# Tuning a minibinder against a Trichococcus CarD-like protein

The target was a CarD-like/TRCF RNAP-interacting domain-containing protein from Trichococcus.

Target sequence: MSARFFVAFGKDMEDYMYKVNDLIVYGNEGVCRVEAIEVMNVTAVANDRLYYVLKPLYRNGTVFTPVDTKVFMRPVISADDAQEIIEQIPSIETDVLYSSANLLSDHYDKAMERHDCKYLIQVIKTVYLKNQIAATKNKKVSETDRRYMKKAEEMLYGEFAVVLEMPKNDVKAYVEEKVAAIELSLIK

Starting binder: MKEEERERTKKLLTKAIAQGMQETGVLYLFVFRDPGGKINKEFEDFLKKLKARNPKLRDRVMRLFNML

Folding the sequences together gives this model.
Amino acid sequence: MSARFFVAFGKDMEDYMYKVNDLIVYGNEGVCRVEAIEVMNVTAVANDRLYYVLKPLYRNGTVFTPVDTKVFMRPVISADDAQEIIEQIPSIETDVLYSSANLLSDHYDKAMERHDCKYLIQVIKTVYLKNQIAATKNKKVSETDRRYMKKAEEMLYGEFAVVLEMPKNDVKAYVEEKVAAIELSLIK
Amino acid sequence: MKEEERERTKKLLTKAIAQGMQETGVLYLFVFRDPGGKINKEFEDFLKKLKARNPKLRDRVMRLFNML
């Protein structure tokens, strides 16, 4: 029995079946390319299993994961969606008031686990605001705040880089320039 | 090693690892070698499980991995 039947049969109505060369967001690894889908021939005593072979775009190494993994997966957003999200950045509310409890890391984890660009932006804006407030008191944000902001930036700018087709190192400046222009136009 | 042979070796290694994961029940594997040549803990643990289950396949994985 060839494993090709299992893939072709089971999932034509499956949302989110990925193909070789697709760009996806895979959990906390960020943007990966699907390098291969491997099927093992089943012996009489073993179950077939399909595996994605993923190559993270921004770090060395290779991820092997089953296609039915519980780890979050989605396609990268479109370039048009990225531009729309950038335009919405000024209207994204910070949630500093909601994250002041002792469970700060749990709060950030929930935002990050959505794997959604708007929630990543919320984290970045929230830490940025906390840092500005702390600076007025000659203080710095917590190590936890800095760690989550760094991770959120890596995830967001990594995805934006690939979909806007620009070097990752240019993305932050591009986004900041666009947001500044939008905010200036709103003052008029 | 020529670039085409290197790419073929990568493909063979990928298939061997996937087979090993199926045989050992490992559901997720990150495979990495640092600049000093040391493999990551998860891959090392996988290789130990694979050696117990299918030593010929484990040896094939290591031969292919070491060619890269």
């Amino acid at each position: 029995m060839s494993a090709r039947f299992f893939v072709a049969f089971g999932k034509d109505m499956e949302d989110y079946m990925y193909k070789v060369n697709d760009l996806i967001v895979y959990g906390n690894e960020g943007v990966c390319r699907v390098e291969a889908i491997e099927v093992m021939n089943v012996t009489a005593v073993a179950n077939d299993r399909l595996y994605y072979v993923l190559k993270p775009l921004y770090r060395n190494g290779t991820v092997f994961t089953p296609v039915d993994t519980k780890v979050f997966m989605r396609p990268v957003i479109s370039a048009d969606d990225a531009q729309e999200i950038i335009e919405q950045i000024p209207s994204i509310e910070t949630d500093v008031l909601y994250s002041s409890a002792n469970l700060l890391s749990d709060h950030y984890d929930k935002a990050m686990e959505r794997h959604d660009c708007k929630y990543l932006i919320q984290v970045i804006k929230t830490v940025y605001l906390k840092n500005q407030i702390a600076a007025t008191k000659n203080k710095k944000v917590s190590e936890t705040d800095r760690r989550y902001m760094k991770k959120a930036e890596e995830m967001l700018y990594g995805e934006f880089a690939v979909v806007l087709e620009m070097p990752k190192n240019d993305v932050k400046a591009y986004v900041e320039e666009k947001v500044a222009a939008i905010e200036l136009s709103l003052i008029k | 090693m020529k670039e085409e042979e290197r790419e073929r070796t990568k493909k063979l290694l990928t298939k061997a690892i996937a087979q090993g994961m199926q045989e050992t029940g490992v559901l997720y594997l990150f495979v990495f070698r640092d600049p000093g040549g040391k493999i990551n803990k998860e891959f090392e643990d996988f290789l130990k499980k694979l050696k117990a289950r299918n030593p010929k396949l484990r040896d094939r994985v290591m031969r292919l991995f070491n060619m890269l």

Every structure and effect described here was computed by prediction rather than measured.

## The binder's loop and strand

The first step, Val26Arg + Tyr28Phe in the binder's loop, produced a loss in predicted binding. Val26 had only grazed target Tyr51, while Tyr28 had rested against target Tyr26 and Val63. The variant could not be placed reliably on the target, so neither change could be singled out. The start remained the incumbent, meaning the best design so far.

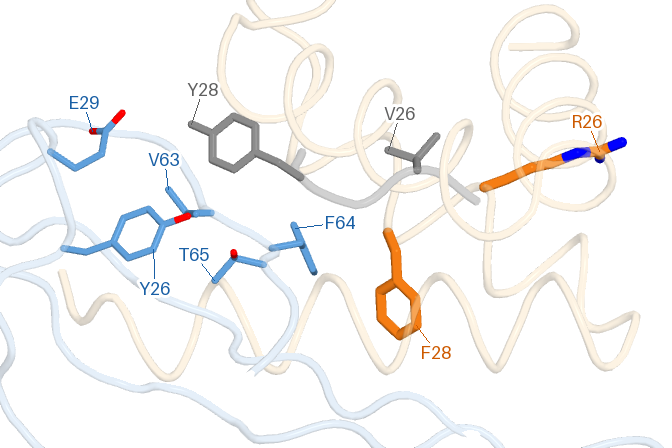
Val26Arg + Tyr28Phe laid onto the earlier pose, with old side chains gray, new ones orange, and target residues including Tyr26 and Val63 blue. In every panel, a dashed line is a polar contact in that particular model; the text counts only contacts that most of the models share.

With Leu29Ile, predicted binding dropped. Leu29, in the binder's strand, had lain against target Phe64 and shared a backbone hydrogen bond with it. Isoleucine branches closer to the backbone and may have disturbed that pairing, but there was no trustworthy pose to check.

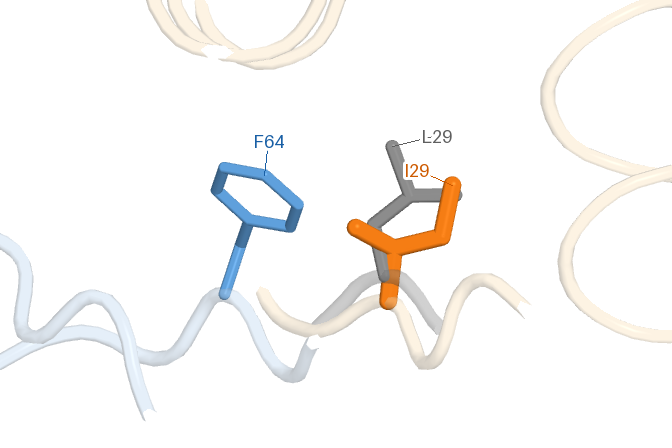
Leu29Ile beside target Phe64.

Next came Leu27Glu, and its predicted consequence was a large gain. The leucine had merely brushed target Arg49 and its surroundings, whereas the glutamate formed a salt bridge with that arginine. Giving an underused loop position a charged partner probably explained the gain, and this variant became the incumbent.

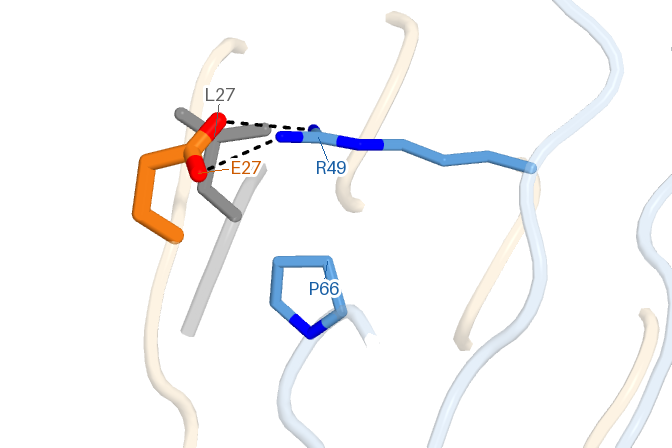
Leu27Glu with target Arg49 and Pro66.

Lys11His + Glu27Gln disfavored modelled binding and was set aside. In the binder's first helix, His11 hydrogen-bonded to target Glu38, which the lysine had leaned on. Gln27 traded the salt bridge for a backbone hydrogen bond to target Thr65. The lost charge was a plausible cause, although the changes were not tested separately.

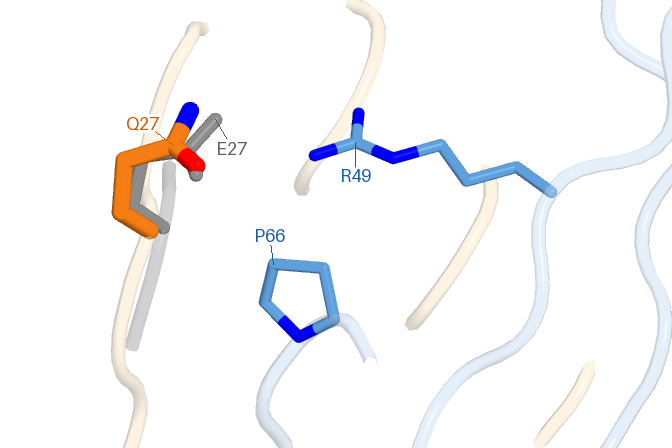
Glu27Gln with target Arg49 and Pro66.

## The helix face and the neighboring loop

Introduced into the incumbent, Ala18Ile + Phe32Ser produced a predicted gain, and both changes were carried forward. Ala18 on the helix had touched target Met40 and Tyr51; isoleucine reached target Glu38 and Phe64 as well. Ser32, just past the strand, gave up most of the phenylalanine's contact with target Asn60 and Gly61. Fuller hydrophobic packing at position 18 was a reasonable guess, but the credit belonged to the pair.

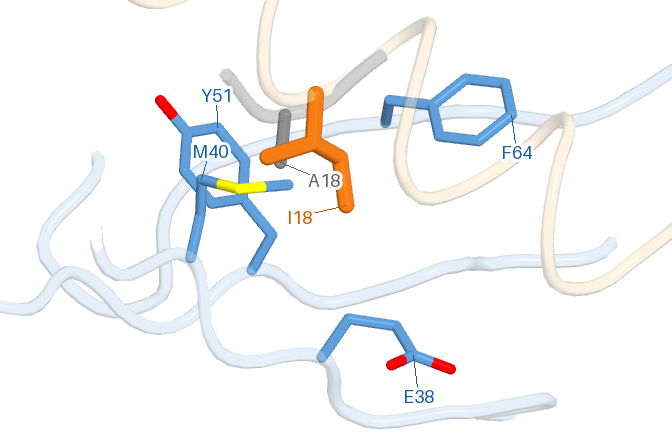
Ala18Ile among target Glu38, Met40, Tyr51 and Phe64.

Given Tyr28Asn, computed binding rose, making this the new incumbent. The tyrosine had sat against target Tyr26 and Val63 and hydrogen-bonded to target Glu29. Asparagine instead made hydrogen bonds to target Tyr26, Thr65 and Thr69. Either those bonds or the removal of a bulky ring from the loop could have helped.

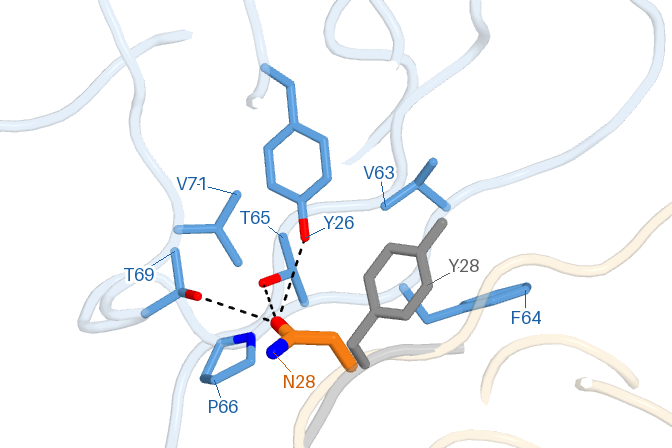
Tyr28Asn near target Tyr26, Val63, Thr65 and Thr69.

For Ile18Lys, the predicted result was a large loss. Lysine gained a salt bridge to target Glu38 and a hydrogen bond to the backbone of target Val39, but no longer lay against target Tyr51. Binder Lys15 also lost its own bridge to that glutamate. The new polar contacts apparently could not repay the cost of putting a charge on a largely hydrophobic patch.

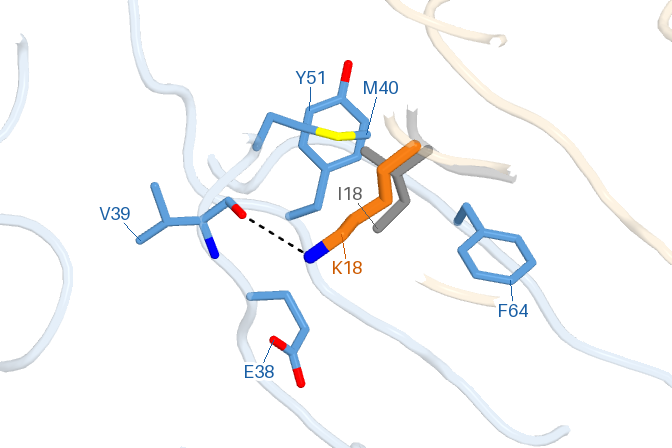
Ile18Lys among target Glu38, Val39, Met40 and Tyr51.

## Along the target strand and around Arg49

Phe30Tyr, within the binder's strand, had a neutral influence on predicted binding and was not kept. The phenylalanine had covered target Arg59, Gly61 and Thr62. Tyrosine retained much of that contact and added hydrogen bonds to target Arg59 and the backbone of target Asn60. Such bonds may do little more than replace those made with water.

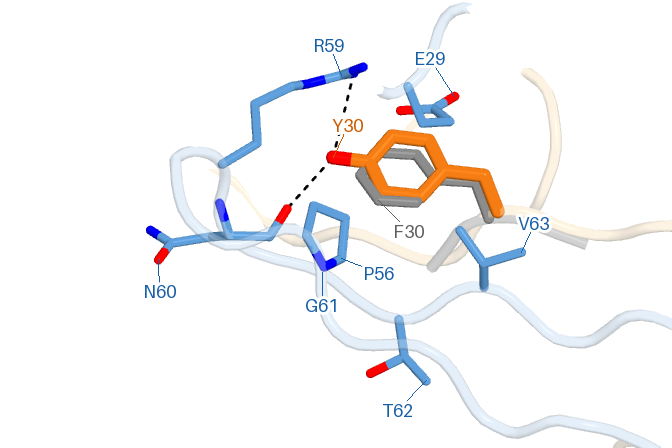
Phe30Tyr beside target Arg59, Asn60, Gly61 and Thr62.

Placed in the incumbent's helix, Met21Tyr produced a large loss in modelled binding. Methionine had rested on target Phe64. Tyrosine kept that contact, hydrogen-bonded to the same residue's backbone and reached target Tyr51. Elsewhere, however, binder Glu27 lost its salt bridge, and binder Ile18 and Gln22 lost some packing. The rigid ring seemed to fit only at its neighbors' expense.

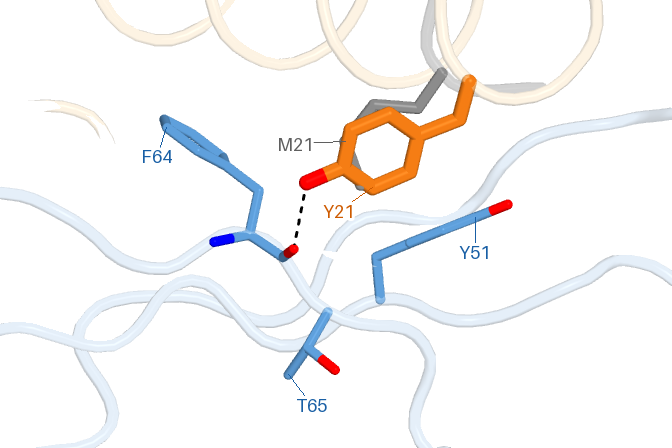
Met21Tyr with target Tyr51, Phe64 and Thr65.

Predicted binding stayed level with Glu27Asp. The shorter acid still formed the salt bridge with target Arg49, suggesting some latitude in side-chain length. The incumbent kept its glutamate.

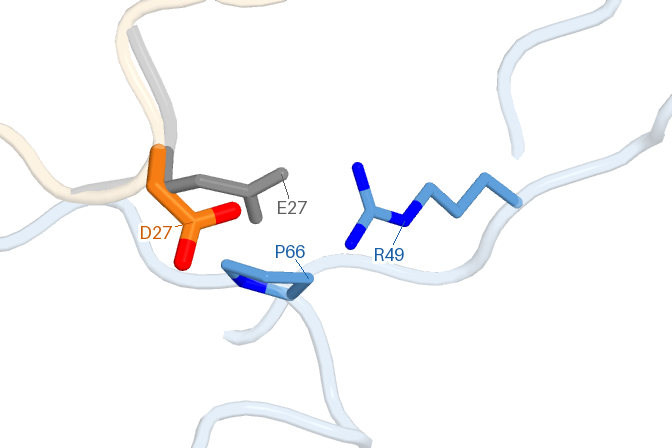
Glu27Asp with target Arg49 and Pro66.

## The helix around target Glu38 and Met40

Gln22Val made no real difference to predicted complex formation and was not adopted. Glutamine had lain against target Met40 and Tyr51, while valine touched target Val42 and Tyr51, apparently an even trade.

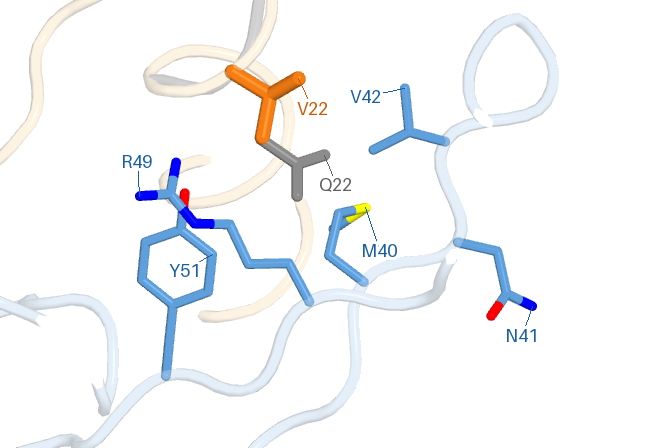
Gln22Val near target Met40, Val42 and Tyr51.

Lys15Tyr, on the same helix, was neutral for computed binding, so lysine stayed. Tyrosine replaced the salt bridge to target Glu38 with a hydrogen bond and packing, and preserved the contact with target Met40. This particular charge pair looked replaceable.

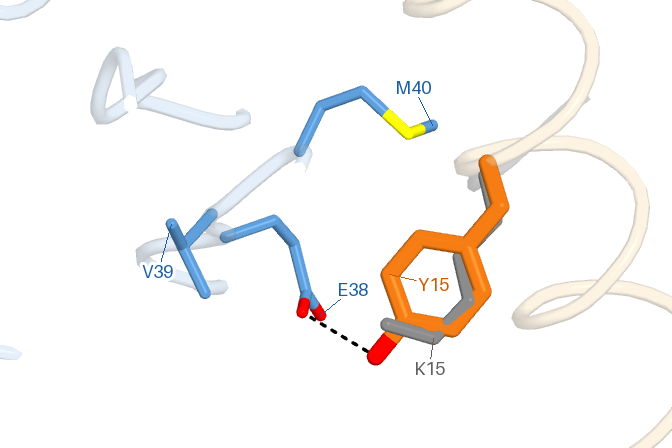
Lys15Tyr beside target Glu38, Val39 and Met40.

Introducing Ile18Asn into the incumbent produced a predicted loss. Asparagine still touched target Met40 and Tyr51 but lost the contact with target Glu38. Like the lysine before it, the polar amide was probably a poorer match than isoleucine for a surface built from methionine and an aromatic ring.

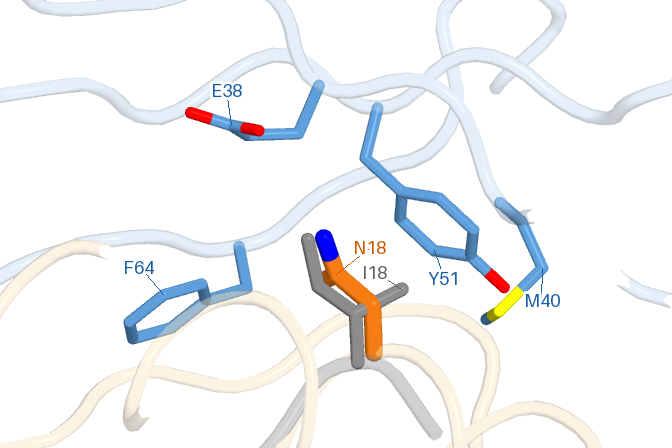
Ile18Asn among target Glu38, Met40, Tyr51 and Phe64.

Given Thr9Val, modelled binding held level, and the incumbent stood. Neither side chain made a lasting contact with the target from this early part of the helix.

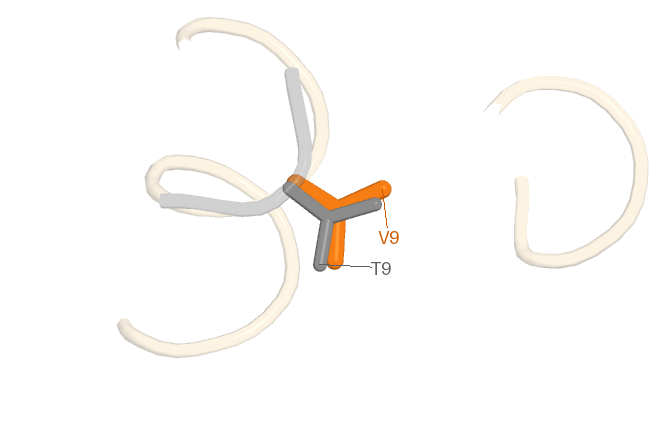
Thr9Val, with no target residue close enough to be drawn.

## Loop and helix on either side of target Phe64

The next step was Asn28Pro, and its predicted consequence was no net change. Proline simply rested against target Thr65, giving up the asparagine's hydrogen bonds at no evident cost. That suggested the earlier gain here owed more to removing the tyrosine's bulk than to those bonds, though proline's rigidity might also have compensated. Asn28 was retained.

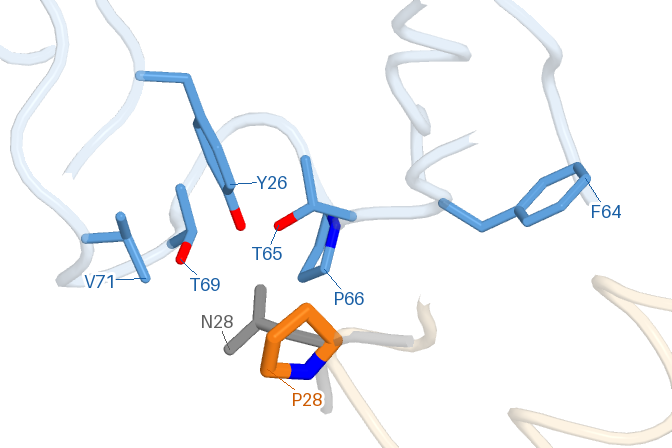
Asn28Pro near target Tyr26, Thr65 and Thr69.

Gln19Met + Met21Trp, within the helix, strongly disfavored predicted binding. Position 19 touched target Met40 before and after. Tryptophan spread across target Tyr51, Phe64, Thr65 and Pro66, while binder Ile18 came away from target Glu38 and binder Gln22 from target Tyr51. Met21Tyr had cost those same contacts, which pointed to crowding at position 21, although this step did not isolate it.

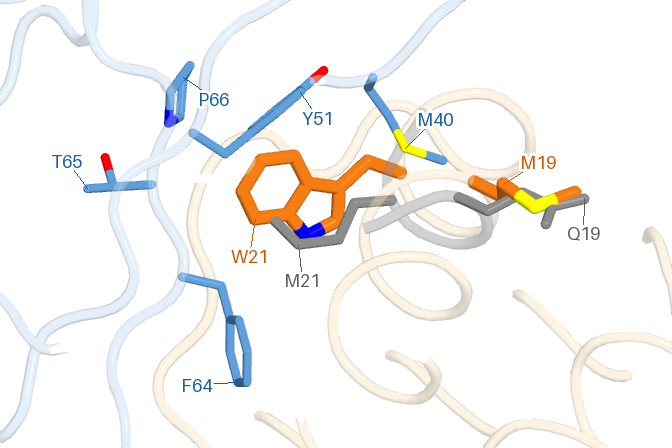
Gln19Met + Met21Trp with target Met40, Tyr51, Phe64, Thr65 and Pro66.

Made in the incumbent, Lys15Gln produced no net change in expected binding and was not kept. Glutamine lost the salt bridge and only skimmed target Glu38 and Met40. Together with the tyrosine result, this implied that position 15 contributed little.

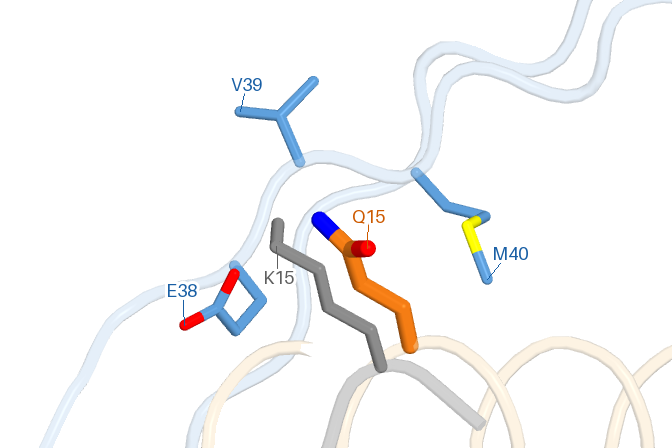
Lys15Gln beside target Glu38, Val39 and Met40.

With Glu27Arg, predicted binding stayed level, and glutamate remained in place. The reversal put a positive charge near target Arg49, but the new arginine found a salt bridge with target Asp68. Having partners of both signs within reach may explain why either charge served.

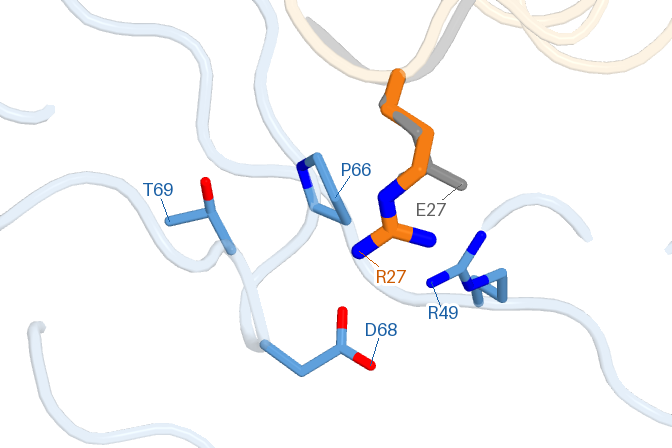
Glu27Arg with target Arg49, Pro66, Asp68 and Thr69.

## The whole interface

The best design overall carried Ala18Ile + Leu27Glu + Tyr28Asn + Phe32Ser. Its interface was modelled with confidence, and its predicted binding was far better than the start's.

Final binder: MKEEERERTKKLLTKAIIQGMQETGVENLFVSRDPGGKINKEFEDFLKKLKARNPKLRDRVMRLFNML

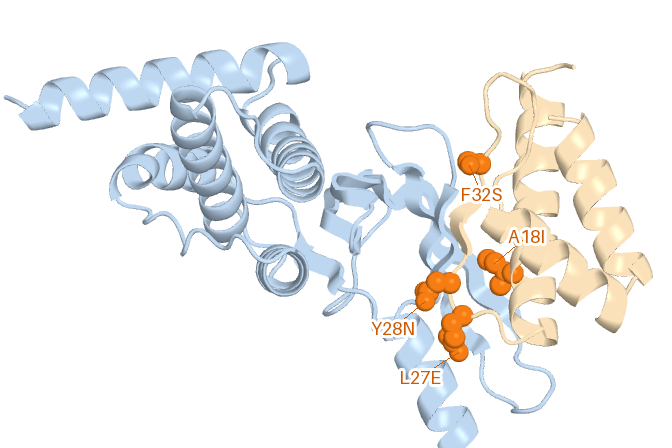
The final complex, with the target pale blue, the binder pale orange and side chains that differ from the start as orange spheres.

The predictions favored a binder whose strand paired with the target's, through backbone hydrogen bonds from Leu29 to target Phe64 and from Val31 to target Thr62. Binder Thr14, Ile17, Met21 and Val31 gathered around that same phenylalanine. Leucine was preferred over isoleucine at position 29, while either phenylalanine or tyrosine served at 30.

On the binder's helix, they favored hydrophobic isoleucine at 18, against target Met40 and Tyr51, and flexible methionine at 21. In the loop, they favored a charged residue at 27 able to reach target Arg49 or Asp68, and a compact one, asparagine or proline, at 28. Binder positions 9, 15 and 22 tolerated the changes tried. The main things to avoid were polar or charged side chains at 18 and aromatic bulk at 21 or 28, even where these offered additional contacts.